User: The target is an ABM domain-containing protein from Actinomycetes: MIAEHVDLTLRPGAGDELAEAFTEIRDLLLSAQGCLDASLSRSVDHDDTYLLRAVWDRLEDHTDVFATSDAGARVRELIQPLCADVPRVVHYEV

The starting antibody Fv, numbered sequentially along each chain, is: VH: EVQLVQSGAEVKKPGESLKISCKGSGYKFNFSWIGWVRQMPGKGLEWMGIIELYFDVIRYSPSFQGQVTISADKSITTAYLQWSSLKASDTAMYYCARGDPEGPGYAFGLWGQGTLVTVSS VL: DIVMTQTPLSSPVTLGQPASISCRSSQSLLDSDGDNDLSWLQQRPGQPPRLLIYEASNRFSGVPDRFSGSGAGTDFTLKISRVEAEDVGVYYCMQNLQSPWTFGGGTKVEIK

Here is the predicted structure of the unmutated complex.
Amino acid sequence: MIAEHVDLTLRPGAGDELAEAFTEIRDLLLSAQGCLDASLSRSVDHDDTYLLRAVWDRLEDHTDVFATSDAGARVRELIQPLCADVPRVVHYEV
Amino acid sequence: EVQLVQSGAEVKKPGESLKISCKGSGYKFNFSWIGWVRQMPGKGLEWMGIIELYFDVIRYSPSFQGQVTISADKSITTAYLQWSSLKASDTAMYYCARGDPEGPGYAFGLWGQGTLVTVSS
Amino acid sequence: DIVMTQTPLSSPVTLGQPASISCRSSQSLLDSDGDNDLSWLQQRPGQPPRLLIYEASNRFSGVPDRFSGSGAGTDFTLKISRVEAEDVGVYYCMQNLQSPWTFGGGTKVEIK
Repeated sequence: MIAEHVDLTLRPGAGDELAEAFTEIRDLLLSAQGCLDASLSRSVDHDDTYLLRAVWDRLEDHTDVFATSDAGARVRELIQPLCADVPRVVHYEV
Repeated sequence: EVQLVQSGAEVKKPGESLKISCKGSGYKFNFSWIGWVRQMPGKGLEWMGIIELYFDVIRYSPSFQGQVTISADKSITTAYLQWSSLKASDTAMYYCARGDPEGPGYAFGLWGQGTLVTVSS
Repeated sequence: DIVMTQTPLSSPVTLGQPASISCRSSQSLLDSDGDNDLSWLQQRPGQPPRLLIYEASNRFSGVPDRFSGSGAGTDFTLKISRVEAEDVGVYYCMQNLQSPWTFGGGTKVEIK
């Protein structure tokens, strides 16, 4: 199992937009082959900072299948305009 | 082998356009950052901007915003730096570098060999 | 923008003697994971830069153990315990905490 961690620094005030978008983002992720969990957390230490976390059966389910899918494209479309800085995408064994 | 290979040296005249390339190989291109760094002759390093390749988020240094375009073609694992109209002051060495999530905390652990751009009348 | 200030600008060193390079940032480089987003780069004459140290103190793969980094927050140091001829070049600190990423002005290390 692989945990995908997306660290997001958003435009000031865009956190509400992310939270609204997360309903759709979560549904897209949980409907994807191999996606086992999806969550969104707000940082208590840094303003406008969020962690999007997804758990995948296999790394390739995220990197090769979801990333090239229409669902993956939709998730990126929802997140990209909210970003104030470049996201950090990291994968962990769990 | 994990590497970044840049396009060859360029000799241009002021007002001409230019697009230089940085091809990544041996790693998952779409889950990294490609940054562009300028080094004018005899000078230090200057960060020009960066592209995060999964979300396609681009950020420029304020000094380069509107002066260059950063882009990528993921199908051929290649990042680009582009000018619409070169100036003599654009004469410099240009490096691409990769921010790698798996190694050095997105520090620039991998560098291209550089592309020398000479702009003279 | 985070300003990175390096000292000294030039560091002539006798072979086998230590060198120490300071880098100060205009604000804390501590990220949300508790890491200092500070790197040290080396540029040998005629070569591209290479990574020496990341996250203030972690030696990158293939870097000799005579290179060490220390510091936290706003104050960072690169040390070379015994300078060798191959260590001649310019050393840069760099922050990757927030855009725009910024470099220090560089420190030239040379053999006297």

Expert: All structures and binding effects here are computed, not measured.

User: The first design is heavy Y54F + heavy F55L + light S32D + light S99Y. On the target, the tyrosine hydrogen-bonds to H62, the phenylalanine contacts V6, I79 and V89, and the serines respectively graze H46 and bond to D85. Is predicted binding stronger or weaker?

Expert: Much weaker, so the start remains the reference. No reliable pose emerges, leaving the cause unclear.

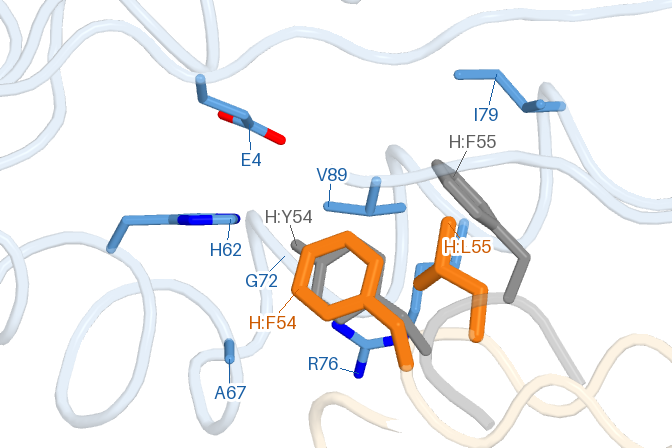
Heavy Y54F + heavy F55L overlaid on the earlier pose near target H62, R76 and I79, with old side chains gray, new ones orange and target residues blue. Only one of the repeated predictions is pictured each time, with dashes for its possible hydrogen bonds; the text goes by what most predictions agree on, which may be fewer bonds.

User: Light S32 grazes target H46, and light D37 forms a salt bridge with target R88. True or false: light S32P + light D37K would favor binding.

Expert: False; predicted binding is about unchanged, and the reference stays. Proline rests against target H46, while lysine loses the bridge, which may therefore be dispensable.

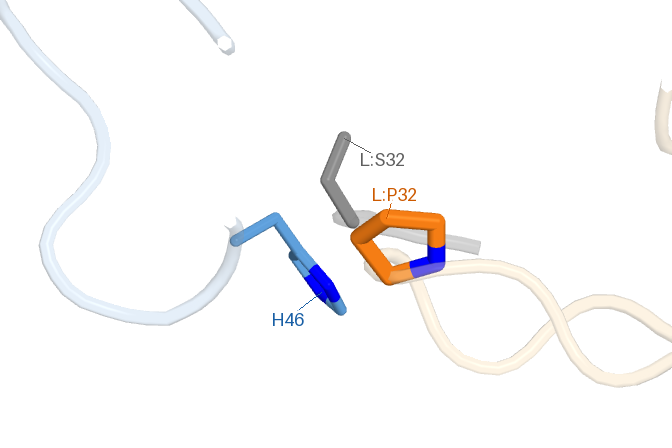
Light S32P beside target H46.

User: How does heavy F31V + heavy V57S + heavy Y106L + light D31G change binding? In order, the originals contact target T63 and A67; Q80, C83, V86 and P87; R88 through V90; and, faintly, R88.

Expert: It sharply erodes predicted binding. The smaller heavy side chains keep only target T63, V86 and R88 respectively, suggesting a cumulative loss of packing.

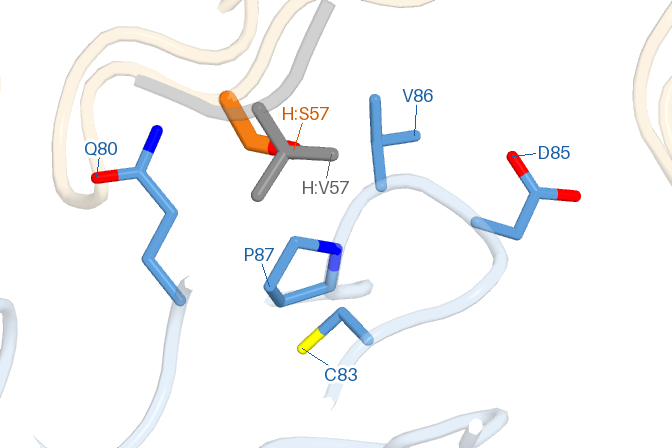
Heavy V57S near target Q80, C83, V86 and P87.

User: Heavy W33 and E52 cover target V86 and P87, heavy Y54 bonds to target H62, and light L97 skims target R88. Is heavy W33Q + heavy E52F + heavy Y54L + light L97Y harmful or helpful?

Expert: Very harmful, the predictions say. Phenylalanine reaches target V89, but glutamine and leucine hardly engage. Losing their predecessors' hydrogen bonds and ring contacts together may be responsible.

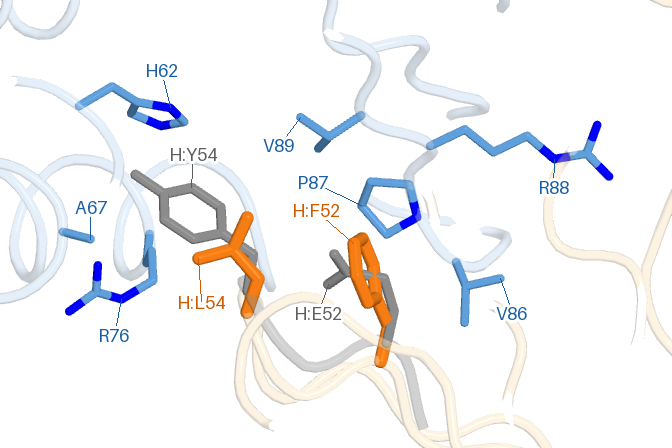
Heavy Y54L + heavy E52F near target H62, R76, V86 and P87.

User: Heavy V57 sits against target C83 and V86, and heavy R59 bonds to target A84's backbone. Is heavy V57W + heavy R59M favorable or unfavorable?

Expert: Unfavorable, as modelled. Tryptophan spreads onto target A84 and D85, but methionine makes no lasting contact, a loss the larger ring perhaps cannot repay.

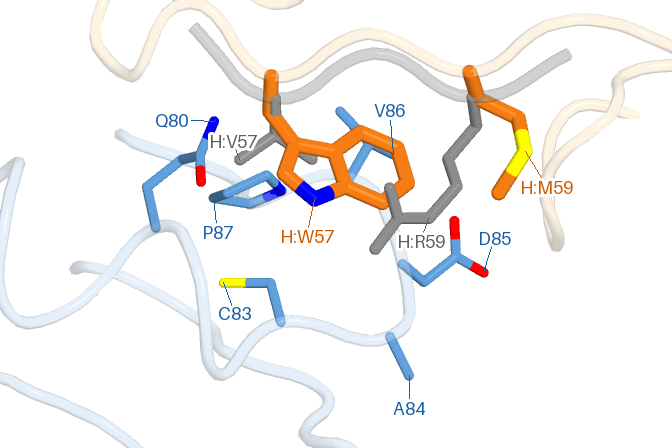
Heavy V57W + heavy R59M along target C83 through P87.

User: Heavy D56 bonds through its backbone to target Q80, while light L30 has no stable partner. Would heavy D56E + light L30A make a stronger or weaker candidate?

Expert: Neither; it is predicted to be equivalent and is not kept. The bond survives, probably because it does not involve the heavy side chain.

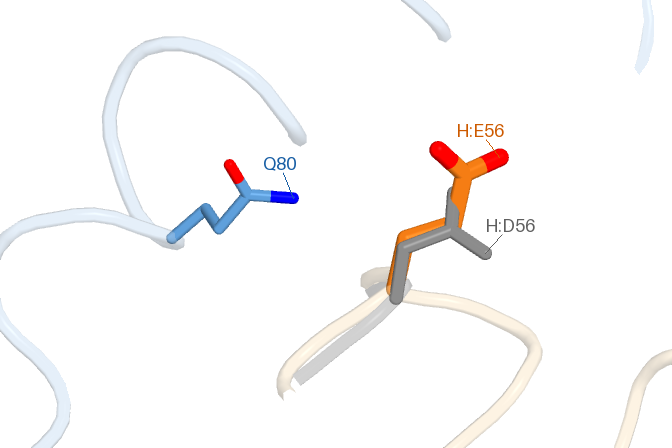
Heavy D56E beside target Q80.

User: Heavy Y54W + heavy R59F replaces the hydrogen-bond partners of target H62 and A84. Is binding stronger or weaker?

Expert: Weaker, by prediction. Both new rings lie against those target residues without bonding to them, suggesting that bulk does not replace well-placed polar groups.

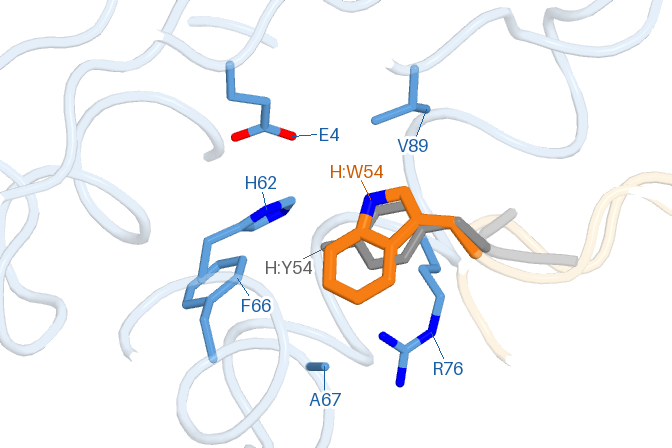
Heavy Y54W near target H62, A67 and V89.

User: Light S32 brushes target H46, and light S99 bonds to target D85 through backbone and side chain. True or false: light S32L + light S99G would favor binding.

Expert: False; computed binding holds level, so the reference stands. Leucine reaches target D7, H46 and T49, while glycine retains the backbone bond. The added packing may offset the missing hydroxyl.

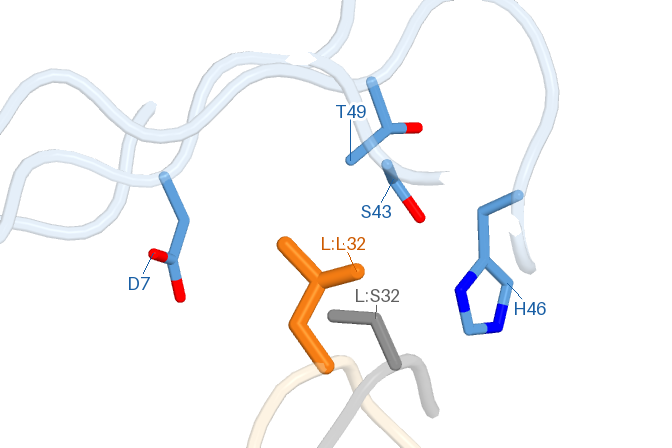
Light S32L near target D7, H46 and T49.

User: Heavy F31 contacts target T63 and A67; heavy W33 covers target V86 and R88 and bonds to P87's backbone. What does heavy F31Y + heavy W33E do to binding?

Expert: It erodes modelled binding. Tyrosine meets target T63 and H91, but glutamate scarcely reaches V86 and P87. A carboxylate cannot donate a hydrogen bond to a backbone carbonyl, which may contribute.

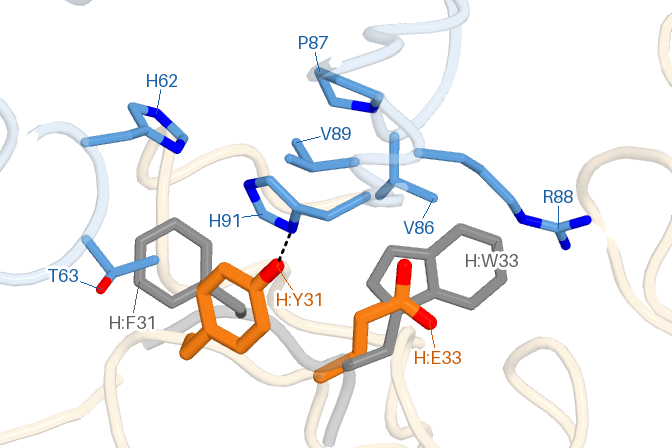
Heavy F31Y + heavy W33E near target T63, P87 and H91.

User: Light D31 and S32 only skim target R88 and H46, respectively. Is light D31Q + light S32L harmful or helpful?

Expert: Neither, in the predictions, so it is set aside. Glutamine stays marginal and leucine settles against target H46, a contact that seems to add little.

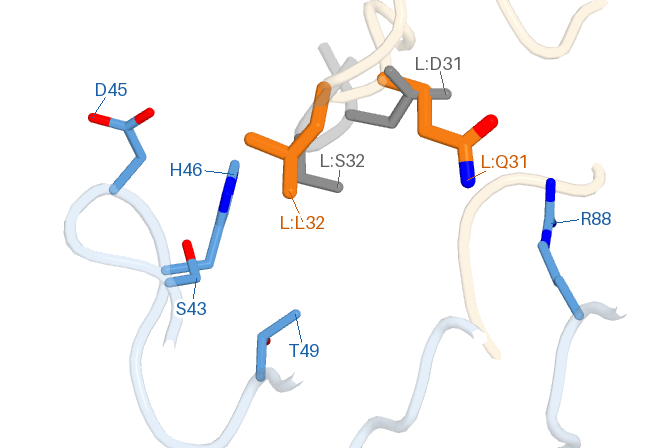
Light S32L + light D31Q near target H46 and R88.

User: Is heavy K28L + heavy R59I + light S32Q + light Q98K favorable or unfavorable? The old lysine bonds to target T63 and D64, the arginine to A84, and the light residues graze target H46 and D85.

Expert: Neither; the prediction is neutral and the reference holds. Leucine disengages, isoleucine contacts target D85, and glutamine contacts target H46. The lost bonds appear dispensable or compensated.

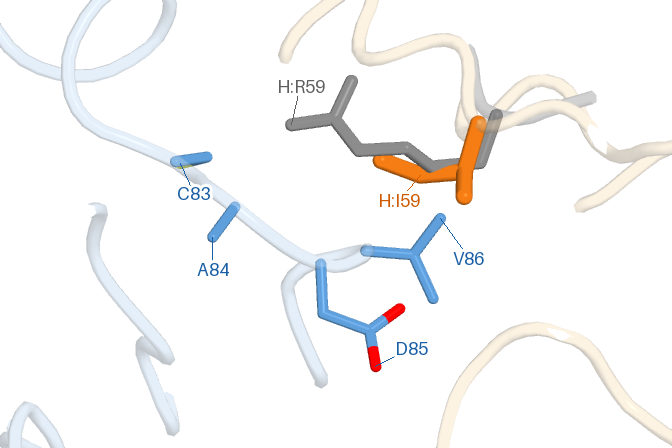
Heavy R59I near target A84 and D85.

User: Heavy V57 nestles against target Q80, C83, V86 and P87, and light S99 bonds to target D85. Would heavy V57Y + light S99G be a stronger or weaker candidate?

Expert: Neither; expected binding is equivalent, and nothing carries forward. Tyrosine adds bonds to the target backbone at C83 and A84, perhaps balanced by losses such as heavy F55's bond to target Q80.

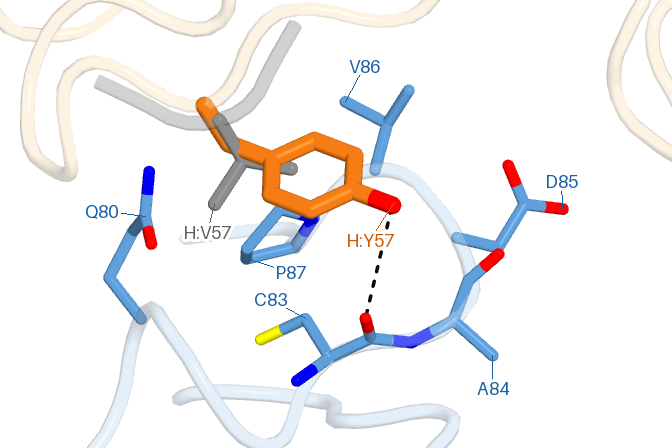
Heavy V57Y near target Q80, C83 and A84.

User: Light S99T + light W101Y alters that same partner of target D85 and a tryptophan with no consistent contact. Stronger or weaker binding?

Expert: Stronger, as predicted here, and this becomes the reference. Threonine keeps both bonds and adds packing against target D85, while tyrosine brushes target V86 and R88. The extra methyl plausibly helps, though neither substitution is isolated.

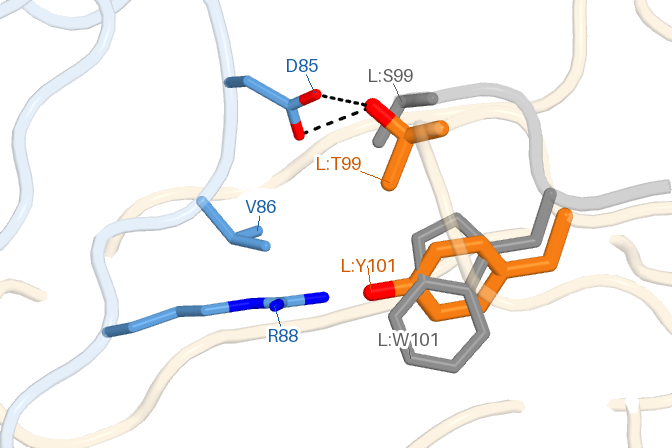
Light S99T + light W101Y near target D85, V86 and R88.

User: True or false: heavy I50Q + heavy F55Y + heavy R59S + light T99L would favor binding over the new reference. The originals respectively graze target V86, sit among V6, I79 and V89, bond to C83 and A84, and bond to D85.

Expert: False; it is predicted to disfavor binding greatly. Tyrosine preserves the ring contacts and glutamine meets target V86, but serine and leucine lose the bonds to target C83 through D85, probably loosening the hold on that loop.

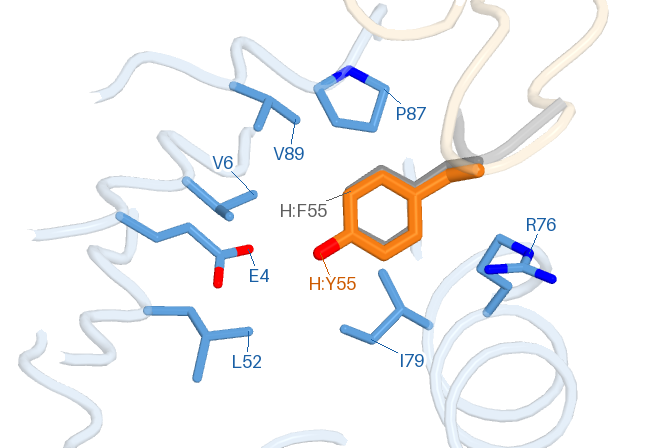
Heavy F55Y among target V6, R76, I79 and V89.

User: Heavy V57 contacts target Q80, C83, V86 and P87; heavy E102 has no regular partner. How does heavy V57Q + heavy E102I change binding?

Expert: It severely erodes computed binding. Glutamine bonds to target Q80's backbone, but heavy D56 loses its bond to that residue, and isoleucine stays unengaged. A polar amide may suit this patch poorly, though the contacts hardly explain so large a drop.

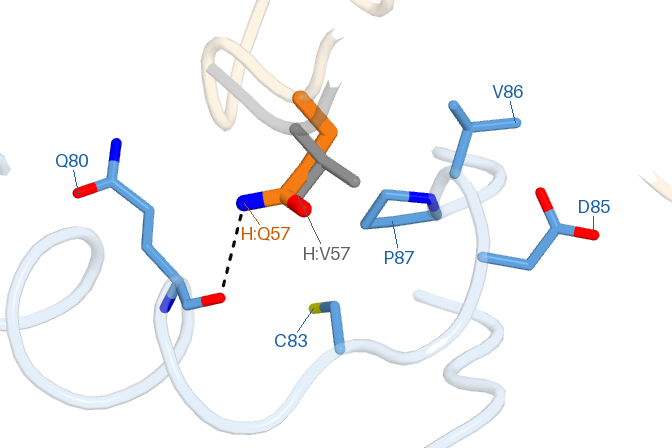
Heavy V57Q near target Q80, C83 and V86.

User: Heavy W33 covers target V86 and R88 and bonds to P87, while heavy Y106 now leans only on target R88. Is heavy W33Q + heavy Y106W harmful or helpful?

Expert: Helpful, by prediction, and both enter the reference. Glutamine keeps the bond, the new tryptophan spans target R88 through V90, and light Y101 bonds to target R88. Broader strand coverage is a likely reason; heavy W33Q also appears in a much weaker design, so context seems to matter.

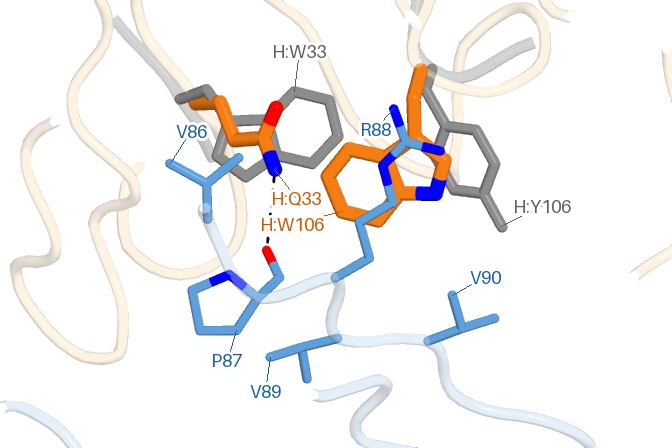
Heavy Y106W + heavy W33Q along target V86 through V90.

User: Light T99 and Y101 hydrogen-bond to target D85 and R88, respectively. Is light T99R + light Y101K favorable or unfavorable?

Expert: Strongly unfavorable, as modelled. Arginine gains a salt bridge to target D85, but those hydrogen bonds vanish and heavy W106 leaves target V89 and V90. Positive charge near target R88 may unsettle the region.

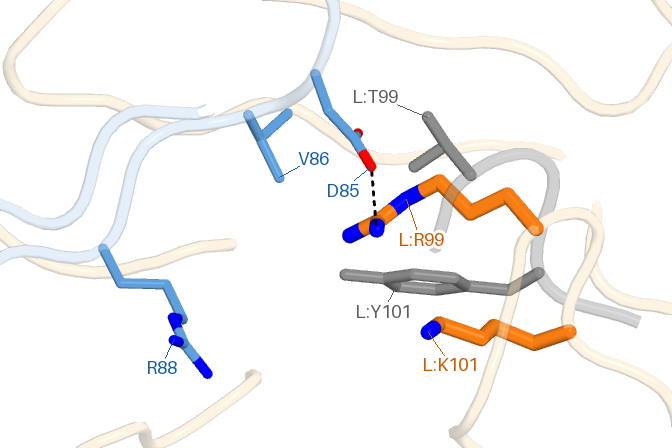
Light T99R + light Y101K near target D85 and R88.

User: Would heavy P104G + light L30V + light S32V + light N96Y be a stronger or weaker candidate? The first two positions lack stable contacts, light S32 now rests on target H46, and light N96's backbone bonds to target R88.

Expert: Stronger, the prediction suggests, making it the reference. Both contacts persist, light V30 grazes target H46, and heavy K28 and Q33 gain packing against target T63 and V86, although light Y101 loses its bond. The loops may settle better, but the contacts offer no clear explanation.

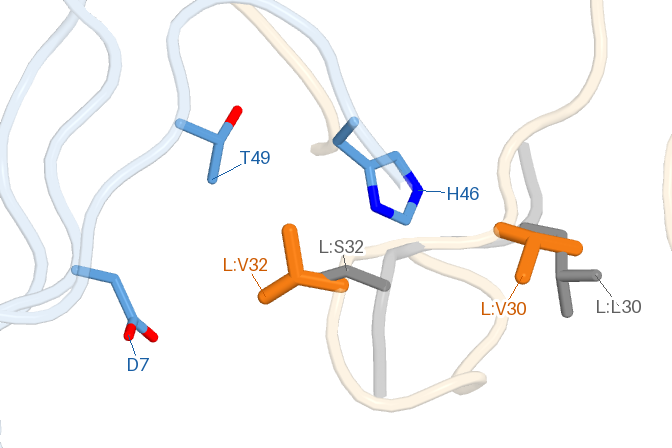
Light S32V + light L30V near target D7, H46 and T49.

User: Which design is best overall?

Expert: This reference, carrying heavy W33Q + P104G + Y106W and light L30V + S32V + N96Y + S99T + W101Y. It has a confidently modelled interface and far better predicted binding than the start: VH: EVQLVQSGAEVKKPGESLKISCKGSGYKFNFSQIGWVRQMPGKGLEWMGIIELYFDVIRYSPSFQGQVTISADKSITTAYLQWSSLKASDTAMYYCARGDPEGGGWAFGLWGQGTLVTVSS VL: DIVMTQTPLSSPVTLGQPASISCRSSQSLVDVDGDNDLSWLQQRPGQPPRLLIYEASNRFSGVPDRFSGSGAGTDFTLKISRVEAEDVGVYYCMQYLQTPYTFGGGTKVEIK

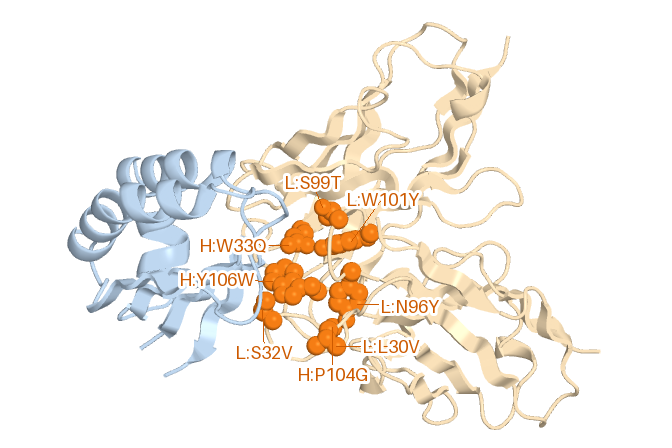
The final complex, with the target pale blue, the binder pale orange and side chains differing from the start as orange spheres.

User: What does this target want from a binder?

Expert: The predictions favor an aromatic core: heavy Y54 bonding to target H62, heavy F55 against target V6, I79 and V89, and heavy W106 across target R88 through V90. Around the target's C83 to P87 loop, they favor a hydrogen-bond donor at heavy 33, valine or tyrosine at heavy 57, arginine at heavy 59 (though isoleucine is tolerated), and threonine at light 99, accompanied by light Y101. Light 32 accepts varied side chains.

Because substitutions come in groups, individual blame is tentative. Still, the predictions argue against replacing heavy Y54, and against glutamate at heavy 33, serine or glutamine at heavy 57, bulky residues at light 99, and lysine at light 101.